Shaping a nanobody against an archaeal DUF424 protein

The target is an archaeal DUF424 domain-containing protein: MSWFFIKLHTSPNGVVLAVCDAELLGKTIEAEDGLKLEVSEKFYGGEKVDEEELIRLLSEASFSNLLGEKAVKIAIDNGFAHPNSVISFGGVPHLIIMHL

The starting nanobody, numbered sequentially along its chain: QVQLAESGGGLVQAGGSLRLSCAASGRDFSTYLMGWFRQAPGKERDFVAGIQAFPESTYYADSVKGRFTITRDNYKNTLYLQMDSLKPEDTAVYYCKGYIFNIRTQKFEDVWGQGTLVTVSS

Predicted starting complex, target first:
Amino acid sequence: MSWFFIKLHTSPNGVVLAVCDAELLGKTIEAEDGLKLEVSEKFYGGEKVDEEELIRLLSEASFSNLLGEKAVKIAIDNGFAHPNSVISFGGVPHLIIMHL
Amino acid sequence: QVQLAESGGGLVQAGGSLRLSCAASGRDFSTYLMGWFRQAPGKERDFVAGIQAFPESTYYADSVKGRFTITRDNYKNTLYLQMDSLKPEDTAVYYCKGYIFNIRTQKFEDVWGQGTLVTVSS
Repeated sequence: MSWFFIKLHTSPNGVVLAVCDAELLGKTIEAEDGLKLEVSEKFYGGEKVDEEELIRLLSEASFSNLLGEKAVKIAIDNGFAHPNSVISFGGVPHLIIMHL
Repeated sequence: QVQLAESGGGLVQAGGSLRLSCAASGRDFSTYLMGWFRQAPGKERDFVAGIQAFPESTYYADSVKGRFTITRDNYKNTLYLQMDSLKPEDTAVYYCKGYIFNIRTQKFEDVWGQGTLVTVSS
């Protein structure tokens, strides 16, 4: 059973859903060139949800920011984004989904 | 599409200061993570400093801690590197790098600037 942290951010332009694999929260990911990305609790650190709830939330969001192999795979497997939209940062998949 | 342009390099005496700028230009992008790198003659490109949004966090190579300061102006989409107490070993071409979200393609991209030369004389 895979777990995810999600946080909803409300803006005038819609709802932004931030998602990361649960094990990533609070960690720092380092790219091979030395750049570091903190998986910030302020941005990703909301509620803990399972795969079924994540799929439901992805269907409702105007904008989704997904970080992690498991979260990104769920989005791809359920048709929310094409694999070509995924990029790797320090070996960790990172995906933005926008409904424009 | 997104372009990074460095400026502010030049010749300076050891112990002196320089401020480098990196202007990000283009349409439909958001900067997520930015950094400075440098390459001395005959060496590989090395990390100098990085800055992240949400929350804002800064990171420095050990060799520049306490001497260099990275900042950014989100309004101008400009990254800065304030270099104080410069040493001859800081001589290098300094490059700006961005981990930038392209809104139009919905992808993160690694973007490099062209570089600006800093020469520190003894």

All structures and binding outcomes here are computed predictions, not measurements.

Problem: How does the binder's Tyr32Ile variant compare with the starting design?

Solution: It is predicted to bind much more tightly and becomes the best design so far. In CDR1, Tyr32 rests against target Leu37 and His94, whereas isoleucine only grazes target Leu37 and Ile96. Binder Phe108 also gains contact with target Leu95. Removing the ring may let the surrounding surfaces settle together.

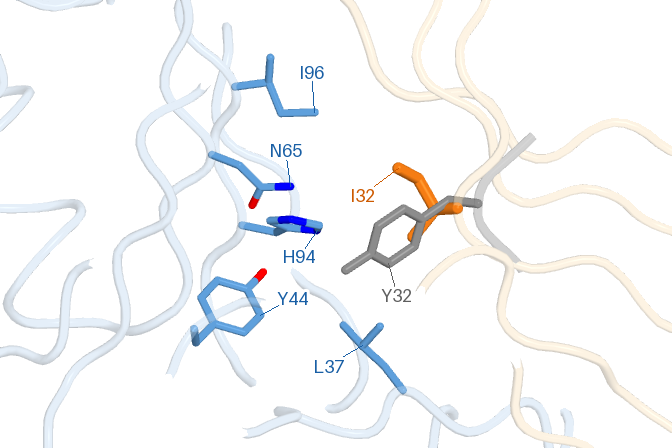
Tyr32Ile near target Leu37, His94 and Ile96, with the old side chain gray, the new one orange and target residues blue. Throughout, dashed lines are the polar contacts of just the one model drawn; a bond that most other predictions lack is treated as absent in the text.

Problem: Does Lys97Arg, in CDR3, impair binding?

Solution: Yes, predicted binding is weaker, so lysine stays. Both side chains form a salt bridge with target Asp33 and lie against target Leu35, so the contacts leave the loss unexplained.

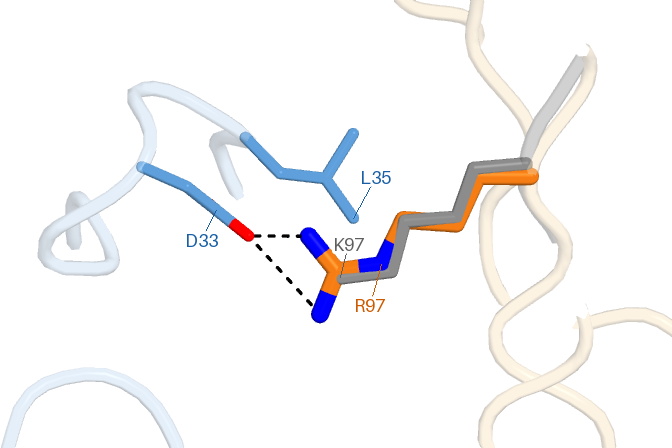
Lys97Arg with target Asp33 and Leu35.

Problem: What happens if we go with Tyr99Leu in CDR3?

Solution: Predicted binding gets much weaker, and the swap is dropped. Tyrosine packs against target Ile87 and Phe89 and hydrogen-bonds to target His94. Leucine gives no reliable bound arrangement, perhaps because it lacks both ring and hydroxyl.

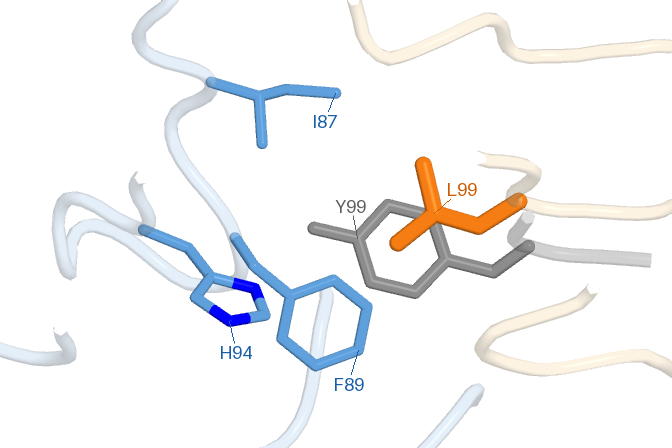
Tyr99Leu with target Ile87, Phe89 and His94.

Problem: Would you expect Phe108Leu, in CDR3, to destabilise the complex?

Solution: No, the modelled complex is greatly stabilised, and the swap is kept. Leucine retains phenylalanine's contacts with target Ile87, His94, Leu95 and Ile96, while binder Tyr99 now also packs against target His94. A smaller, flexible hydrophobic side chain probably fits this strand surface better.

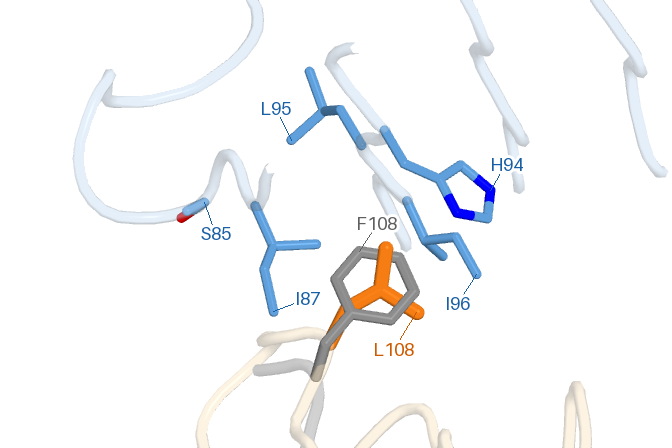
Phe108Leu with target Ile87, His94, Leu95 and Ile96.

Problem: Does Tyr99Trp enhance affinity over the best design so far?

Solution: No, predicted affinity is greatly diminished, and tyrosine stays. Its fit against target Ile87, Phe89 and His94 gives way to an uncertain complex. Aromatic character alone seems insufficient: tryptophan is larger and lacks the hydroxyl.

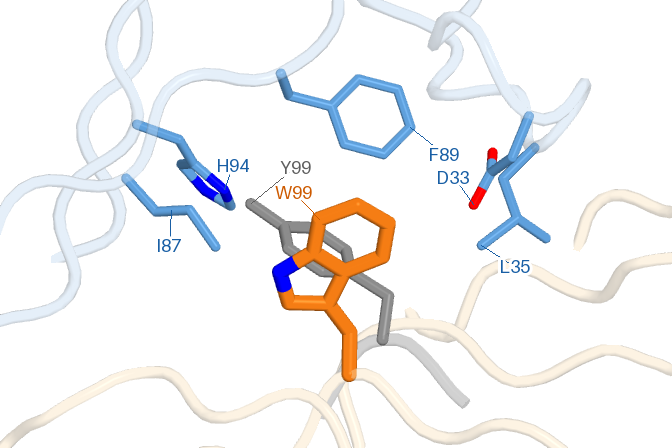
Tyr99Trp with target Ile87, Phe89 and His94.

Problem: Before we order Leu33Phe, does this CDR1 swap hurt binding?

Solution: Yes, predicted binding suffers badly, so leucine remains. It nestles against target Lys36, Leu37 and Phe89, while the phenylalanine variant finds no convincing placement. The ring may be too bulky for that space.

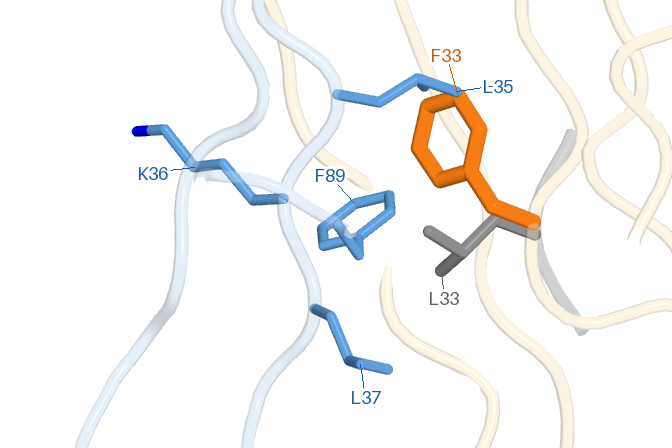
Leu33Phe laid onto the earlier design's pose, with target Lys36, Leu37 and Phe89.

Problem: How does Phe101Arg, in CDR3, compare with the best design so far?

Solution: It is predicted to bind far more weakly and is set aside. Phenylalanine covers target Ile96 and Met98; with arginine, the binding geometry is uncertain. Burying a charge against these nonpolar residues is probably costly.

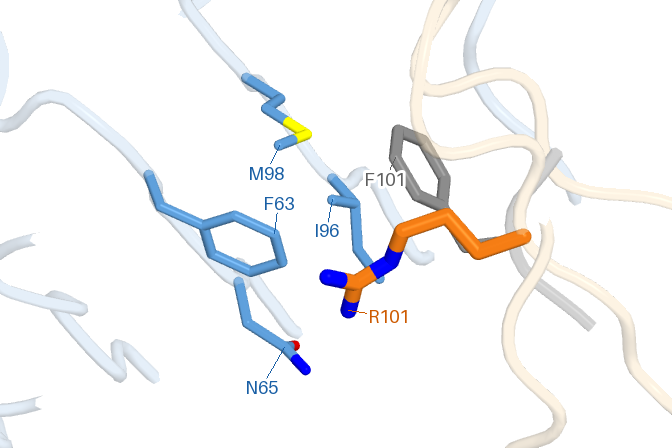
Phe101Arg laid onto the earlier design's pose, with target Ile96 and Met98.

Problem: Does Gly50Ala, in CDR2, impair binding?

Solution: Yes, severely in the prediction, so glycine stays. Either residue merely brushes target Leu35. Binder Ser57 gains a hydrogen bond to target Glu38, but binder Tyr59 loses its packing against target Leu35 and its hydrogen bond to the target Lys36 backbone. Binder Leu108 also leaves target Leu95. Even one methyl group may displace its neighbours.

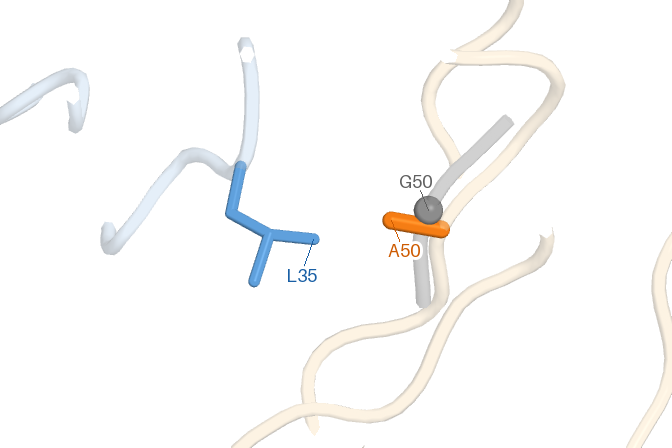
Gly50Ala with target Leu35.

Problem: What happens if we go with Ile32Phe?

Solution: Predicted binding falls sharply, and isoleucine stays. Light contact with target Leu37 and Ile96 becomes firmer packing against Ile96. Binder Ser57 again bonds to target Glu38, while binder Tyr59 loses its hold on target Leu35 and the Lys36 backbone. A ring here seems to disturb the wider fit.

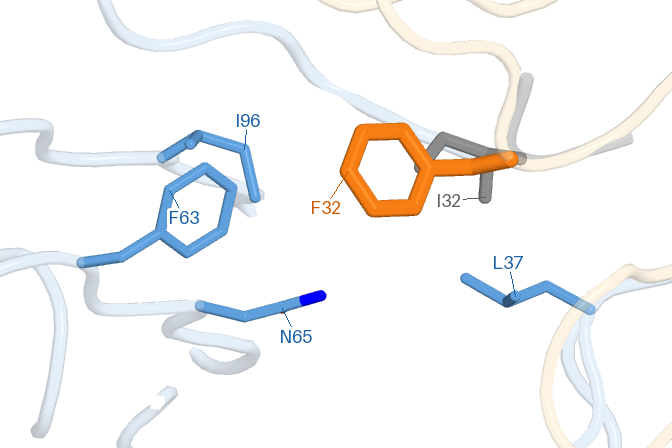
Ile32Phe with target Leu37 and Ile96.

Problem: Would you expect Gln52Trp, in CDR2, to destabilise the complex?

Solution: Yes, strong destabilisation is predicted, so glutamine remains. It lies against target Leu37 and Glu38 and hydrogen-bonds to the Glu38 backbone. Tryptophan yields no dependable complex, plausibly because its bulky ring cannot reproduce that close polar fit.

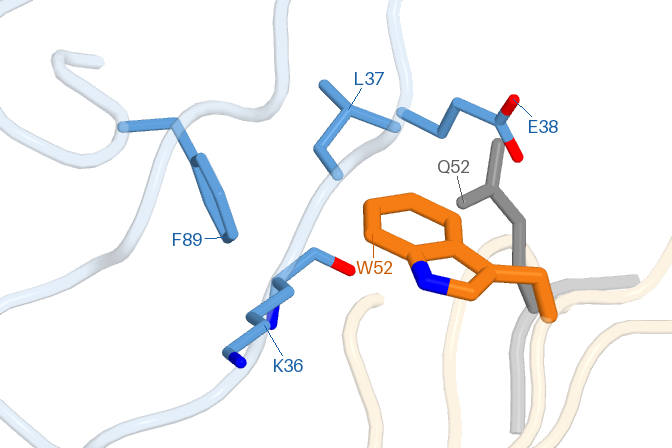
Gln52Trp laid onto the earlier design's pose, with target Leu37 and Glu38.

Problem: Does Ser30Ile, in CDR1, enhance affinity?

Solution: Yes, predicted affinity rises, and the swap is carried forward. Serine has no lasting contact with the target, whereas isoleucine reaches target Phe63. Binder Ile103 also picks up target Leu100. The gain likely comes from burying more hydrophobic surface.

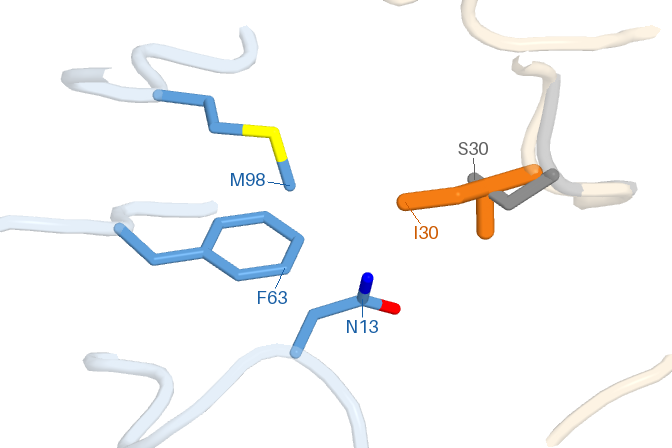
Ser30Ile with target Phe63 and Met98.

Problem: Before we order Leu33Val, does it hurt binding?

Solution: No, it is predicted to be essentially neutral, and leucine stays. Leucine touches target Leu35, Lys36, Leu37 and Phe89; valine keeps only Leu35. This position apparently tolerates shrinking much better than enlargement.

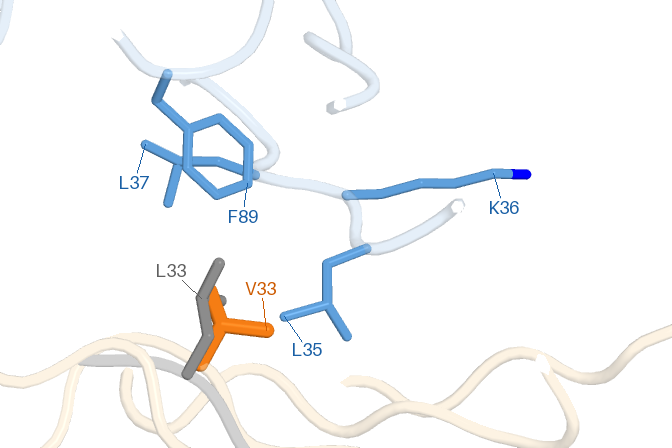
Leu33Val with target Leu35, Lys36, Leu37 and Phe89.

Problem: How does Ile32Tyr compare with the best design so far?

Solution: It is predicted to bind much more weakly, so isoleucine remains. Glancing contacts with target Leu37, His94 and Ile96 become packing against Ile96, and binder Ile103 loses target Leu100. Both rings tried here fare poorly, suggesting that bulk is the difficulty.

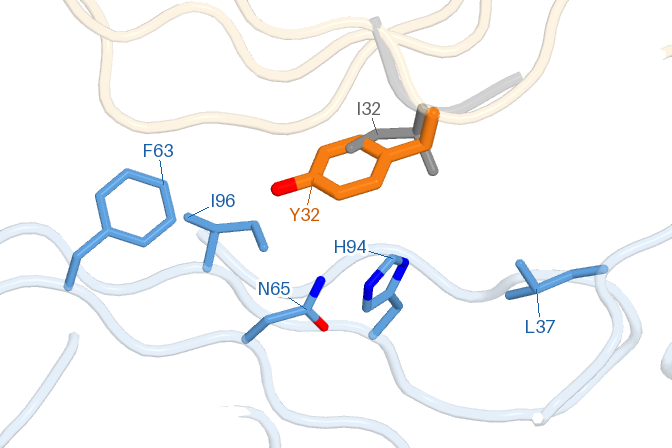
Ile32Tyr with target Leu37, His94 and Ile96.

Problem: Does Leu108Gln impair binding?

Solution: Yes, predicted binding declines, and leucine stays. Glutamine keeps target Ile87 and Ile96 and hydrogen-bonds to the backbone and side chain of target His94, but gives up packing against His94 and Leu95. Binder Ile30 and Ile32 gain contacts, while binder Tyr99 loses target Ile87. The new bonds probably cannot repay the cost of burying an amide on this largely nonpolar patch.

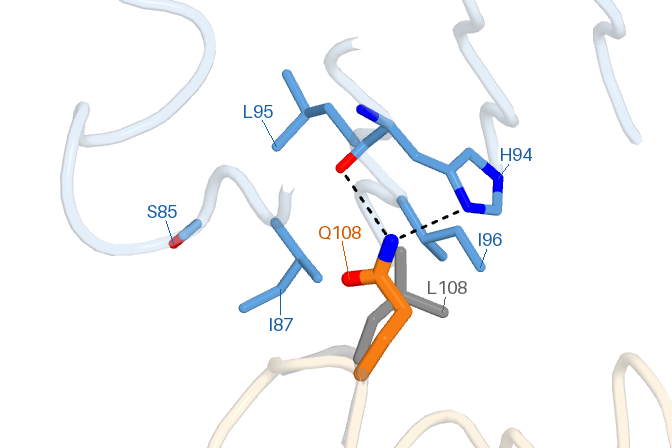
Leu108Gln with target Ile87, His94, Leu95 and Ile96.

Problem: What happens if we go with Tyr99Pro?

Solution: Predicted binding gets far weaker, so tyrosine stays. No credible arrangement replaces its contacts with target Ile87, Phe89 and His94. Proline lacks the reach and the hydroxyl, and may also distort the CDR3 backbone.

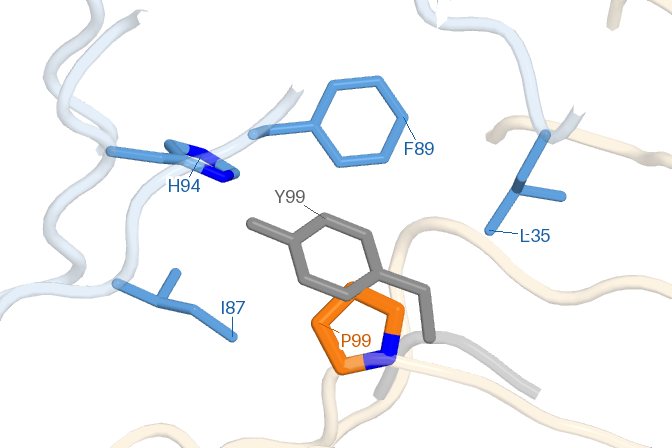
Tyr99Pro with target Ile87, Phe89 and His94.

Problem: Would you expect Phe101Ile to destabilise the complex?

Solution: No, modelled stability stays about the same, and phenylalanine is retained. Isoleucine keeps target Ile96 but loses Met98. Binder Phe54 gains target Lys42, while binder Ile103 loses target Leu100. Taken with the arginine trial, this suggests that hydrophobicity matters more here than a ring.

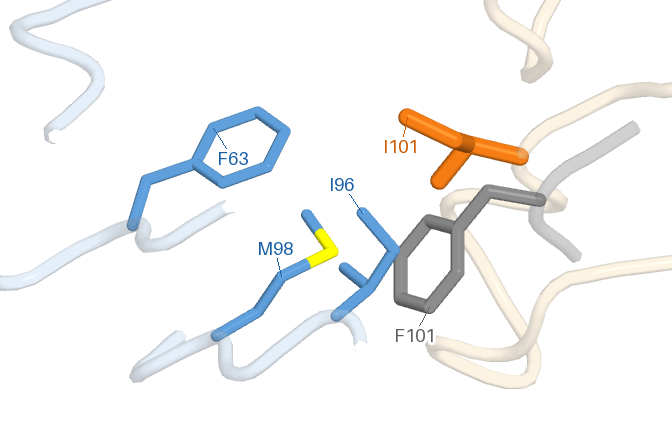
Phe101Ile with target Ile96 and Met98.

Problem: Does Phe54Asn, in CDR2, enhance affinity?

Solution: No, predicted affinity is comparable, so phenylalanine stays. Both residues touch target Phe43, and this contact seems not to require an aromatic partner.

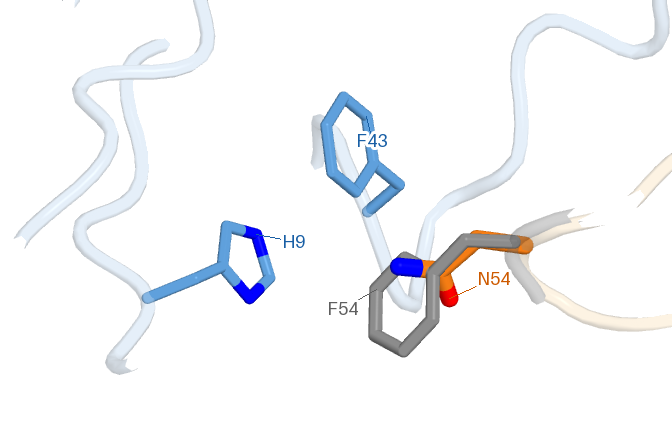
Phe54Asn with target His9 and Phe43.

The best design overall carries Ser30Ile + Tyr32Ile + Phe108Leu and is predicted to bind far better than the starting nanobody: QVQLAESGGGLVQAGGSLRLSCAASGRDFITILMGWFRQAPGKERDFVAGIQAFPESTYYADSVKGRFTITRDNYKNTLYLQMDSLKPEDTAVYYCKGYIFNIRTQKLEDVWGQGTLVTVSS

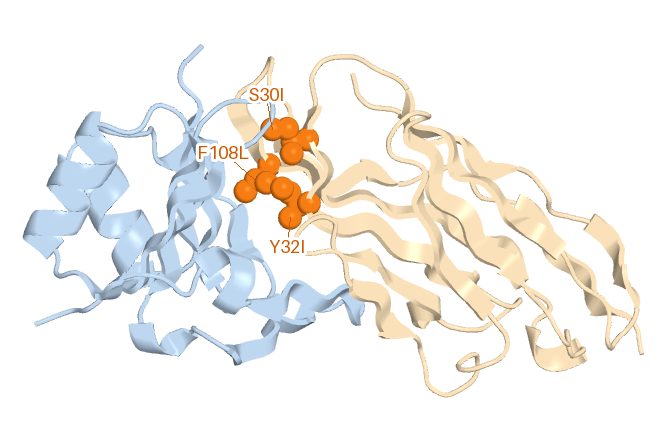
The final complex, with the target pale blue, the binder pale orange and the changed side chains as orange spheres.

What does this target want? The predictions favor well-fitted hydrophobic side chains over its strands. On the binder, that means Leu108 against target Ile87 and His94 through Ile96, a nonpolar residue at 101 over target Ile96, and Ile30 reaching target Phe63. Binder position 32 does best with isoleucine, 33 accepts leucine or valine, and 54 tolerates asparagine as well as phenylalanine.

The predictions also favor keeping the binder's polar anchors: Tyr99 bonded to target His94, Lys97 paired with target Asp33, and Gln52 bonded to the target Glu38 backbone. Gly50 is best left alone, which seems to preserve binder Tyr59's hold on target Leu35 and Lys36. They argue against rings at binder positions 32, 33, 52 and 108, arginine at 97 or 101, glutamine at 108, and every replacement tried for Tyr99.